The target was the uncharacterized 14.6 kDa protein from the mobD-ri intergenic region of Enterobacteria phage T4. Its site was a mostly helical surface mixing acidic, basic and hydrophobic side chains.

Target sequence: MKFSDFSQSGKPSKADEYLGLLMAAQAYFHSAHFETKSYARHKAYDFIFSELPDLIDKFGEQYLGYSGRKYTPSIPDASKLPTDTIKMIDRILDQSNSIYKEMPPAIQSTIDDITGMFYQSKYLLSLE

Starting antibody Fv: VH: EVTLKESGPALVKPTQTLTLTCTFSGFSGSLSKVKAGWIRQPPGKALEWLANIGRDNKKVYNPSLKNRLTISKDTSKNQVVLTMTNMDPVDTATYYCARRLLGTYRVWGQGTMVTVSS VL: DIQMTQSPSSLSASVGDRVTITCLASEDILNFLAWYQQKPGKAPKLLIYAARLLKSGVPSRFSGSGSGTDYTLTISSLQPEDFATYYCQQYFTSPTTFGGGTKVEIK

Folding the sequences together gives this model.
């Protein structure tokens, strides 16, 4: 994979969009944490929004360092996100998959950590 | 790649204060955003968690030892520091620092042996 | 505090054997359970988190299972490099706690 495969002409790359979705997810799951009356869901959402910042930083820094690109803002509007937290997780997992094979092993490992967190969270949310 | 190294082996007398440093190498970004912890292991025994330090200096201590422990970050030196007061021979152990992610310890230092004896 | 009880404390097995290690939590930890491998003279290494998810690069012969209070690490076909001590960790609630360890010796 060459750096030119990630070059921008003013449009966000798939990786920029993924990073934007992860940043939106932090506020999204923090809000879900406040809204739920379920103890199990409360713990699952707390796990997500508390751990997500480190993963966002790691992925973003690795990707920008690898690609040589500047980040192009692509944070989705909250009104465009699914209201169902499982559907939100599935959207994040789908976008993780869409960029995975194009990344070097070090970044794939970070994506694995992100997806691992969300697979655990889906399981925890299913216990309700 | 990020590596962690604890300060070298130490011989400490009973009642003295132990200070250990964990130096992060190969780390980009701010140490203030990194989650880390200290875990010890007496010879031939199990792992015992001592303390965690999180984003923005949030600190959590093992309740059985909290009056003896202090954890801090020295961002200028890329170090996480553990202080343990009133050392006793039962505190003889290998002390590890580790980077914490998703509640687990993902990157560990090689450990440093601390011996407490007269 | 949540106490973690591992069994057995040690075991001996041959290369190719299926090895099973258990970890009991004193209360439900909702699959916030990790497994570590520690070889003599080395720092621990994370194998499994979330009770069943393999860390990147861990051989597929390692698997985790269980729920609630009862968790299991399985090595489906023991290899010479698997000689080590294995620890579980709960990270559901503070303080995080480790099991007592299981030493796996190869005959």

Every structure and binding outcome described here was computed rather than measured. The prefixes H: and L: mark the binder's heavy and light chains, and target residues have no prefix. Numbering is sequential along each chain.

## Candidate 1

The variant combining H:p.Lys33Ser and L:p.Arg52Phe was predicted to enhance affinity. In CDR-H1, serine gave up lysine's salt bridge to Asp57. In CDR-L2, phenylalanine packed against Tyr123, which arginine had only grazed. Aromatic packing may have outweighed the lost charge pair, but neither substitution was tested alone. Both entered the working design.

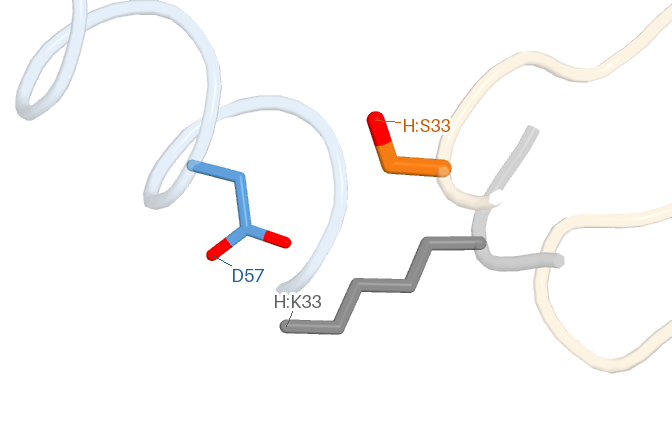
H:p.Lys33Ser near Asp57, with the old side chain gray, the new one orange and the target blue. Dashes in these pictures mark polar contacts in a single prediction; some don't hold up in repeat predictions, and the text doesn't count them.

## Candidate 2

With H:p.Leu101Ile, H:p.Leu102Asn, H:p.Gly103Tyr and L:p.Ala50His, predicted binding came out far weaker than for the working design. In CDR-H3, H:Leu101 had rested on Leu55 and Asp113, and H:Leu102 on Phe47, Glu51, Asp113 and Met117. A polar asparagine might have suited that partly oily patch poorly, but no reliable pose emerged to show it. The set was dropped.

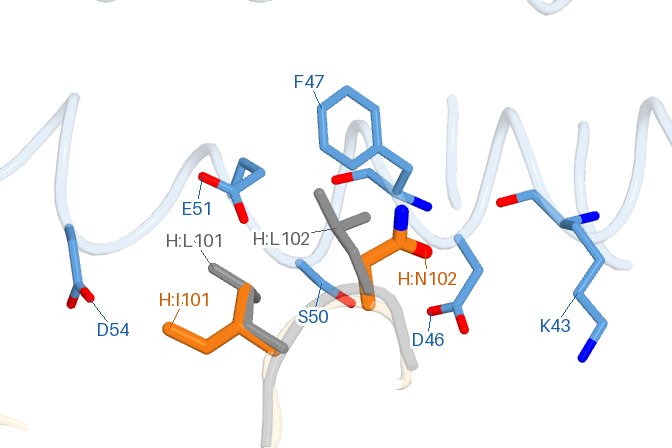
H:p.Leu102Asn and H:p.Leu101Ile near Phe47, Glu51 and Asp54, with the old binder laid onto the new pose.

## Candidate 3

H:p.Leu31Ile with H:p.Val60Ala was expected to leave the complex about as strong. Neither position, in CDR-H1 and CDR-H2 respectively, touched the target consistently before or after. The pair was not kept.

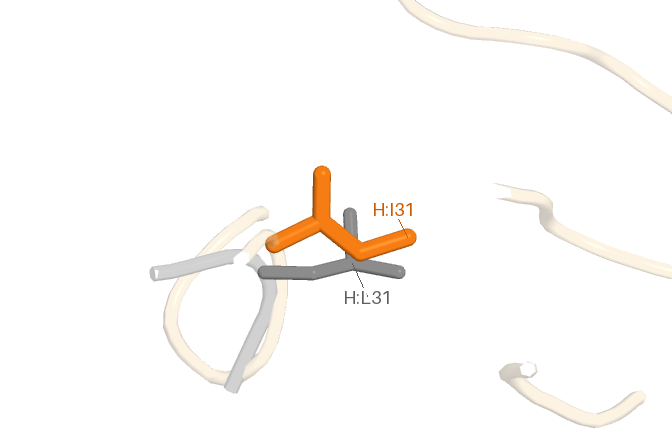
H:p.Leu31Ile, with no target residue close enough to draw.

## Candidate 4

The variant carrying H:p.Lys35Trp, H:p.Gly103Tyr, H:p.Arg106Lys and L:p.Phe92Trp was predicted to reduce affinity greatly. H:Lys35 in CDR-H1 had formed salt bridges with Glu51 and Asp54, which uncharged tryptophan could not replace. Added bulk may also have interfered, though the binder's placement was too uncertain to tell. The working design stood.

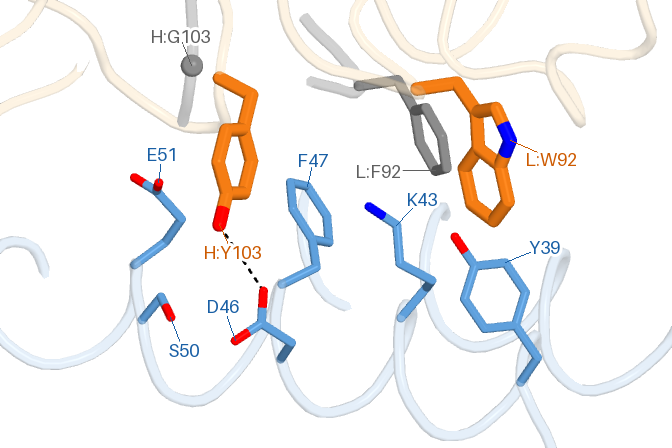
L:p.Phe92Trp and H:p.Gly103Tyr near Tyr39, Lys43, Phe47 and Glu51.

## Candidate 5

With H:p.Lys35Asn, H:p.Gly103His, L:p.Leu30Val and L:p.Asn31Leu, modelled binding came out far weaker. The charge at H:35 was again removed. In CDR-L1, L:Leu30 had packed against Tyr39 and Lys43, and L:Asn31 had hydrogen-bonded to Tyr123, something a leucine side chain cannot do. Without a dependable pose, the cause remained open. All four were discarded.

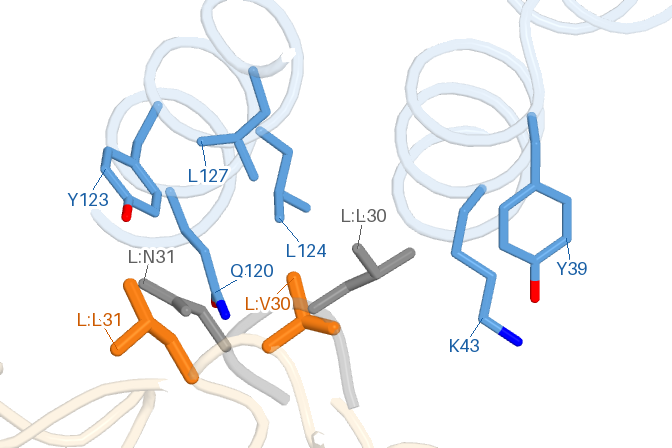
L:p.Leu30Val and L:p.Asn31Leu near Tyr39, Lys43 and Tyr123.

## Candidate 6

Together, H:p.Gly29Arg, H:p.Leu31Ile, H:p.Lys58Glu and L:p.Pro95Ser were expected to strengthen the complex. Glycine in CDR-H1 had made no lasting contact, whereas the long, positive arginine reached Glu61 to form a salt bridge. The other three positions had no steady partner, making arginine the likeliest contributor, although it was not isolated. All four were carried forward.

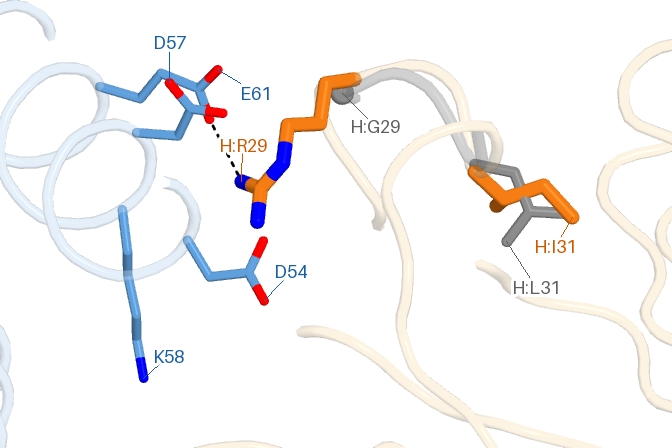
H:p.Gly29Arg and H:p.Leu31Ile near Asp57, Lys58 and Glu61, with the old binder laid onto the new pose.

## Candidate 7

The H:p.Arg29Leu and L:p.Leu53Ile variant was predicted to reduce affinity. The Glu61 salt bridge disappeared, while isoleucine in CDR-L2 lay against Gly116 as leucine had. New hydrogen bonds from H:Ser33 to Asp54 apparently did not compensate, and H:Lys35 lost its bridge to that aspartate. Neither substitution was retained.

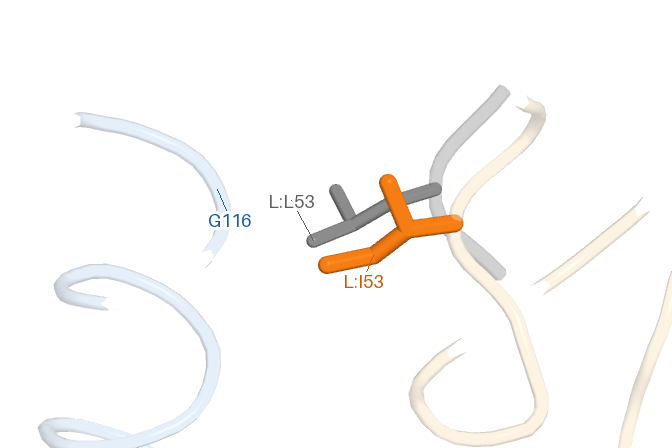
L:p.Leu53Ile beside Gly116.

## Candidate 8

With H:p.Leu102Arg, H:p.Gly103Tyr, L:p.Leu30Tyr and L:p.Lys55Asn, computed binding came out far weaker. Arginine put a charge where leucine had met Phe47 and Met117. As in candidates 2, 4 and 5, no trustworthy pose was found. All four had replaced H:Gly103, beside Glu51, suggesting that the loop needed glycine's small size or flexibility, though other substitutions always came along. The set was rejected.

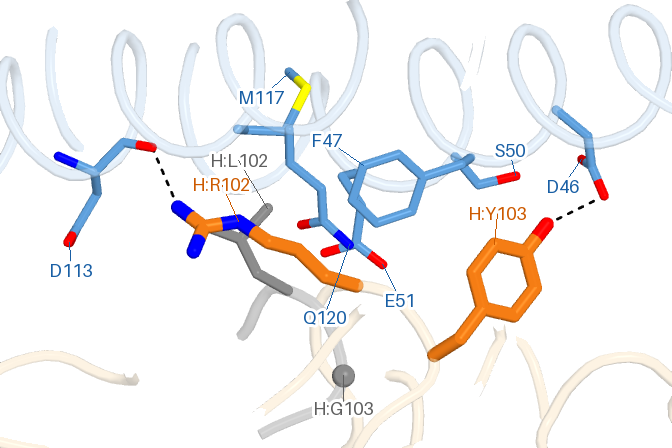
H:p.Leu102Arg and H:p.Gly103Tyr near Phe47, Glu51 and Met117.

## Candidate 9

H:p.Arg55Asn was expected to weaken the complex. This CDR-H2 arginine had leaned on Pro53 and formed salt bridges with Asp54 and Asp57, whereas the shorter, neutral asparagine merely brushed Ser50. Other binder arginines picked up Asp54, yet this lone substitution suggested that reach and charge mattered at H:55 itself. Arginine stayed.

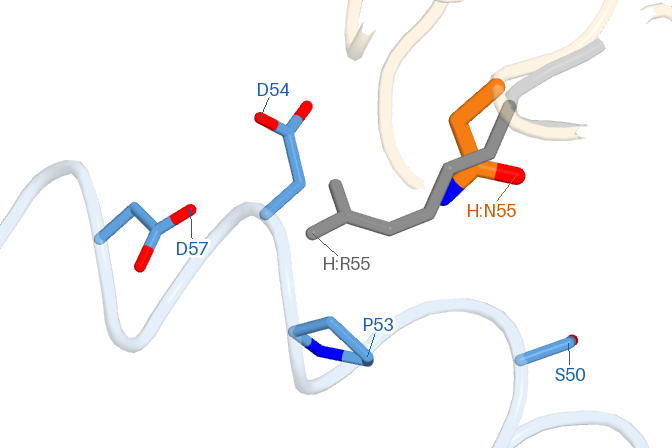
H:p.Arg55Asn near Ser50, Pro53, Asp54 and Asp57.

## Candidate 10

The variant restoring starting residues through H:p.Arg29Gly, H:p.Ser33Lys, H:p.Glu58Lys and L:p.Phe52Arg was predicted to reduce affinity. H:Lys33 regained its salt bridge to Asp57, but the one from H:29 to Glu61 was lost, possibly a poor exchange. Neither H:58 nor L:52 held a steady contact on either side of this comparison, so the earlier Tyr123 packing had not persisted. The reversions were dropped.

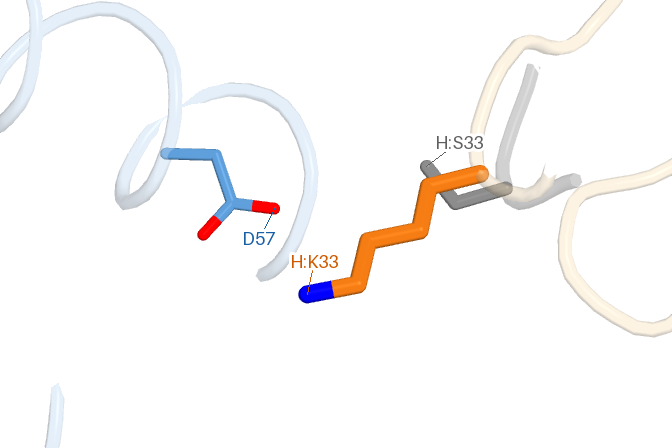
H:p.Ser33Lys near Asp57.

## Candidate 11

With H:p.Arg106Lys and L:p.Tyr91Ile, predicted binding came out far weaker. Lysine preserved the CDR-H3 salt bridge to Asp113, and isoleucine in CDR-L3 lost only a glancing contact with Gln120. Contacts shifted elsewhere, including loss of the H:Lys35 bridge to Asp54 and the L:Ser56 hydrogen bond to Asp112, but they did not clearly explain so large a drop. The working design was unchanged.

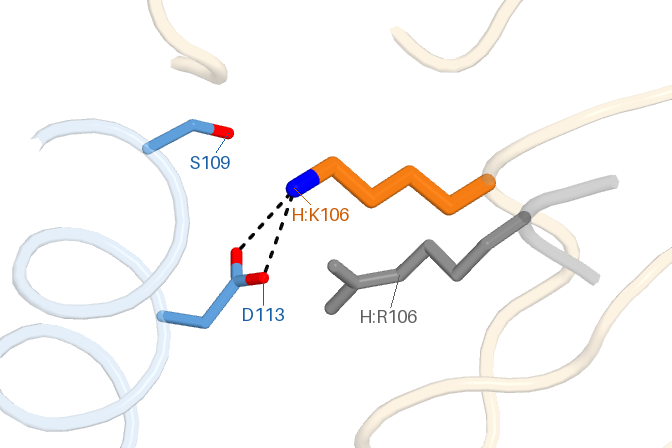
H:p.Arg106Lys near Ser109 and Asp113.

## Candidate 12

H:p.Asn57Asp with L:p.Phe92Asp was expected to leave the complex's strength roughly unchanged. In CDR-L3, aspartate exchanged packing against Tyr39 and Lys43 for a salt bridge to Lys43, keeping the backbone hydrogen bond to that lysine. H:57 in CDR-H2 had no regular target partner in either form. The pair was not adopted.

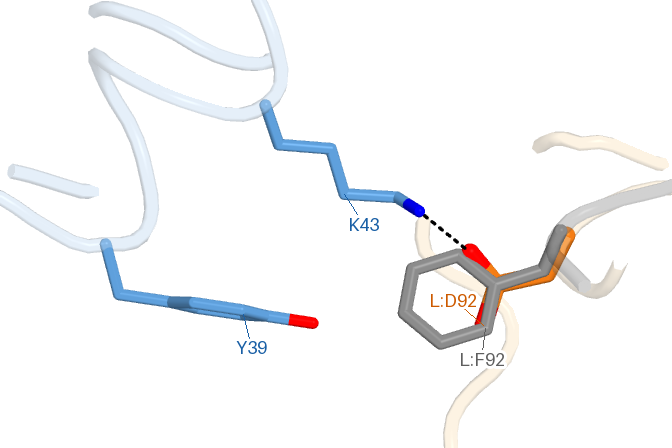
L:p.Phe92Asp near Tyr39 and Lys43.

## Candidate 13

The variant with L:p.Phe92Asp alone was predicted to enhance affinity slightly. Aspartate again paired with Lys43, and L:Leu30 gained packing there. Matching the lysine's charge seemed worth a little more than covering it with a ring. The H:57 substitution may have masked this in candidate 12, though the margin was small. L:Asp92 joined the working design.

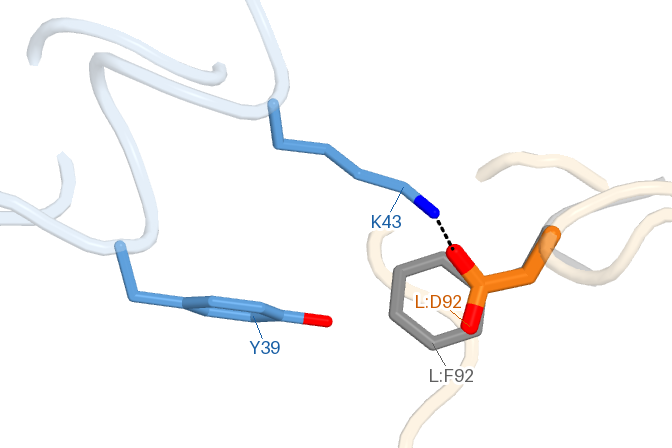
L:p.Phe92Asp beside Tyr39 and Lys43.

## Candidate 14

With H:p.Leu101Tyr, modelled binding came out about equal to the working design's. Leucine had packed against Leu55 and Asp113, while the larger tyrosine lay against Asp54 and Lys58. One packing surface apparently made up for the other. Leucine was retained.

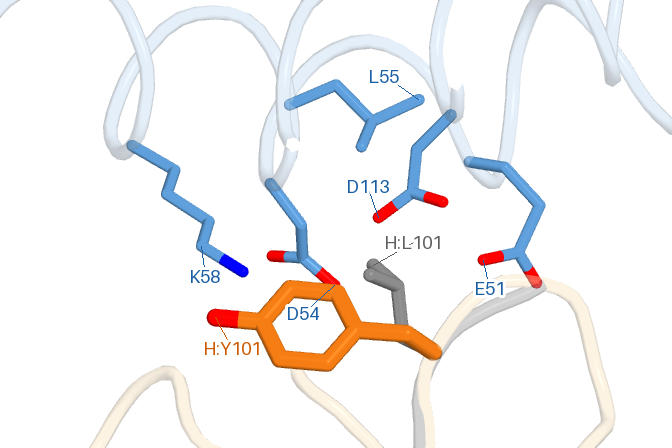
H:p.Leu101Tyr near Asp54, Leu55, Lys58 and Asp113.

## Candidate 15

L:p.Ala50Ser with L:p.Ser56Asn was expected to make little difference to the complex's strength. In CDR-L2, L:Ser50 kept alanine's packing against Gln120 and added a hydrogen bond. L:Asn56 packed against and hydrogen-bonded to Ser109 and Asp112, where serine had bonded only to Asp112. The added bonds may just have repaid the cost of stripping water from polar groups. Neither substitution was kept.

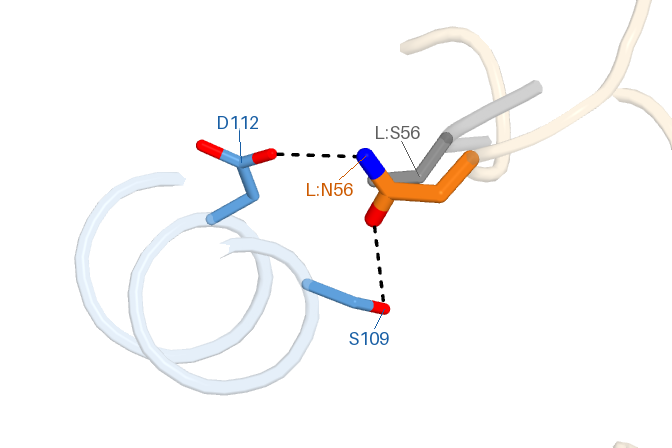
L:p.Ser56Asn near Ser109 and Asp112.

## Candidate 16

The H:p.Arg29Gly and L:p.Tyr49Ser variant was predicted to reduce affinity. Glycine lost the packing and salt bridge with Glu61. In the framework, serine lost tyrosine's faint contacts with Asp112, Asp113 and Gly116, and the L:Ser56 hydrogen bond to Asp112 also vanished. Every candidate removing H:Arg29 had fared worse, supporting its value without isolating it. The pair was discarded.

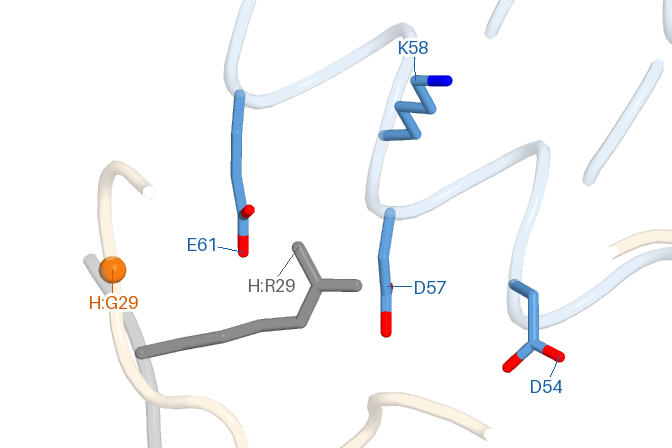
H:p.Arg29Gly near Asp54, Asp57, Lys58 and Glu61.

## What the predictions favored

Candidate 13 was the best design overall, with predicted binding far better than the start and a moderately confident interface. It carried H:p.Gly29Arg, H:p.Leu31Ile, H:p.Lys33Ser, H:p.Lys58Glu, L:p.Arg52Phe, L:p.Phe92Asp and L:p.Pro95Ser.

Final sequence: VH: EVTLKESGPALVKPTQTLTLTCTFSGFSRSISSVKAGWIRQPPGKALEWLANIGRDNEKVYNPSLKNRLTISKDTSKNQVVLTMTNMDPVDTATYYCARRLLGTYRVWGQGTMVTVSS VL: DIQMTQSPSSLSASVGDRVTITCLASEDILNFLAWYQQKPGKAPKLLIYAAFLLKSGVPSRFSGSGSGTDYTLTISSLQPEDFATYYCQQYDTSSTTFGGGTKVEIK

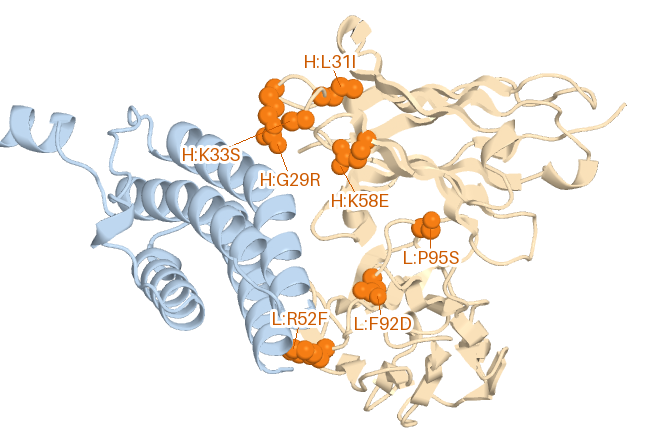
The final complex, with the target pale blue, the binder pale orange and side chains differing from the start as orange spheres.

The predictions favored long, positive side chains facing the target's acids: H:Arg29 at Glu61, H:Lys35 at Glu51 and Asp54, H:Arg55 at Asp54 and Asp57, and H:Arg106 at Asp113. Of these, only H:Arg55 was tested alone. Opposite Lys43, they slightly preferred a negative aspartate at L:92.

The favored designs also kept hydrophobic packing, with H:Leu102 against Phe47 and Met117, and the never-varied L:Phe32 against Phe47 and Leu124. Leucine or tyrosine served at H:101, while extra CDR-L2 hydrogen bonds brought no predicted gain.

The predictions argued against removing those positive charges, making H:102 polar or charged, enlarging H:Gly103, or combining lysine at H:106 with isoleucine at L:91. Most of these cautions came from grouped substitutions, so each position's share remained an inference.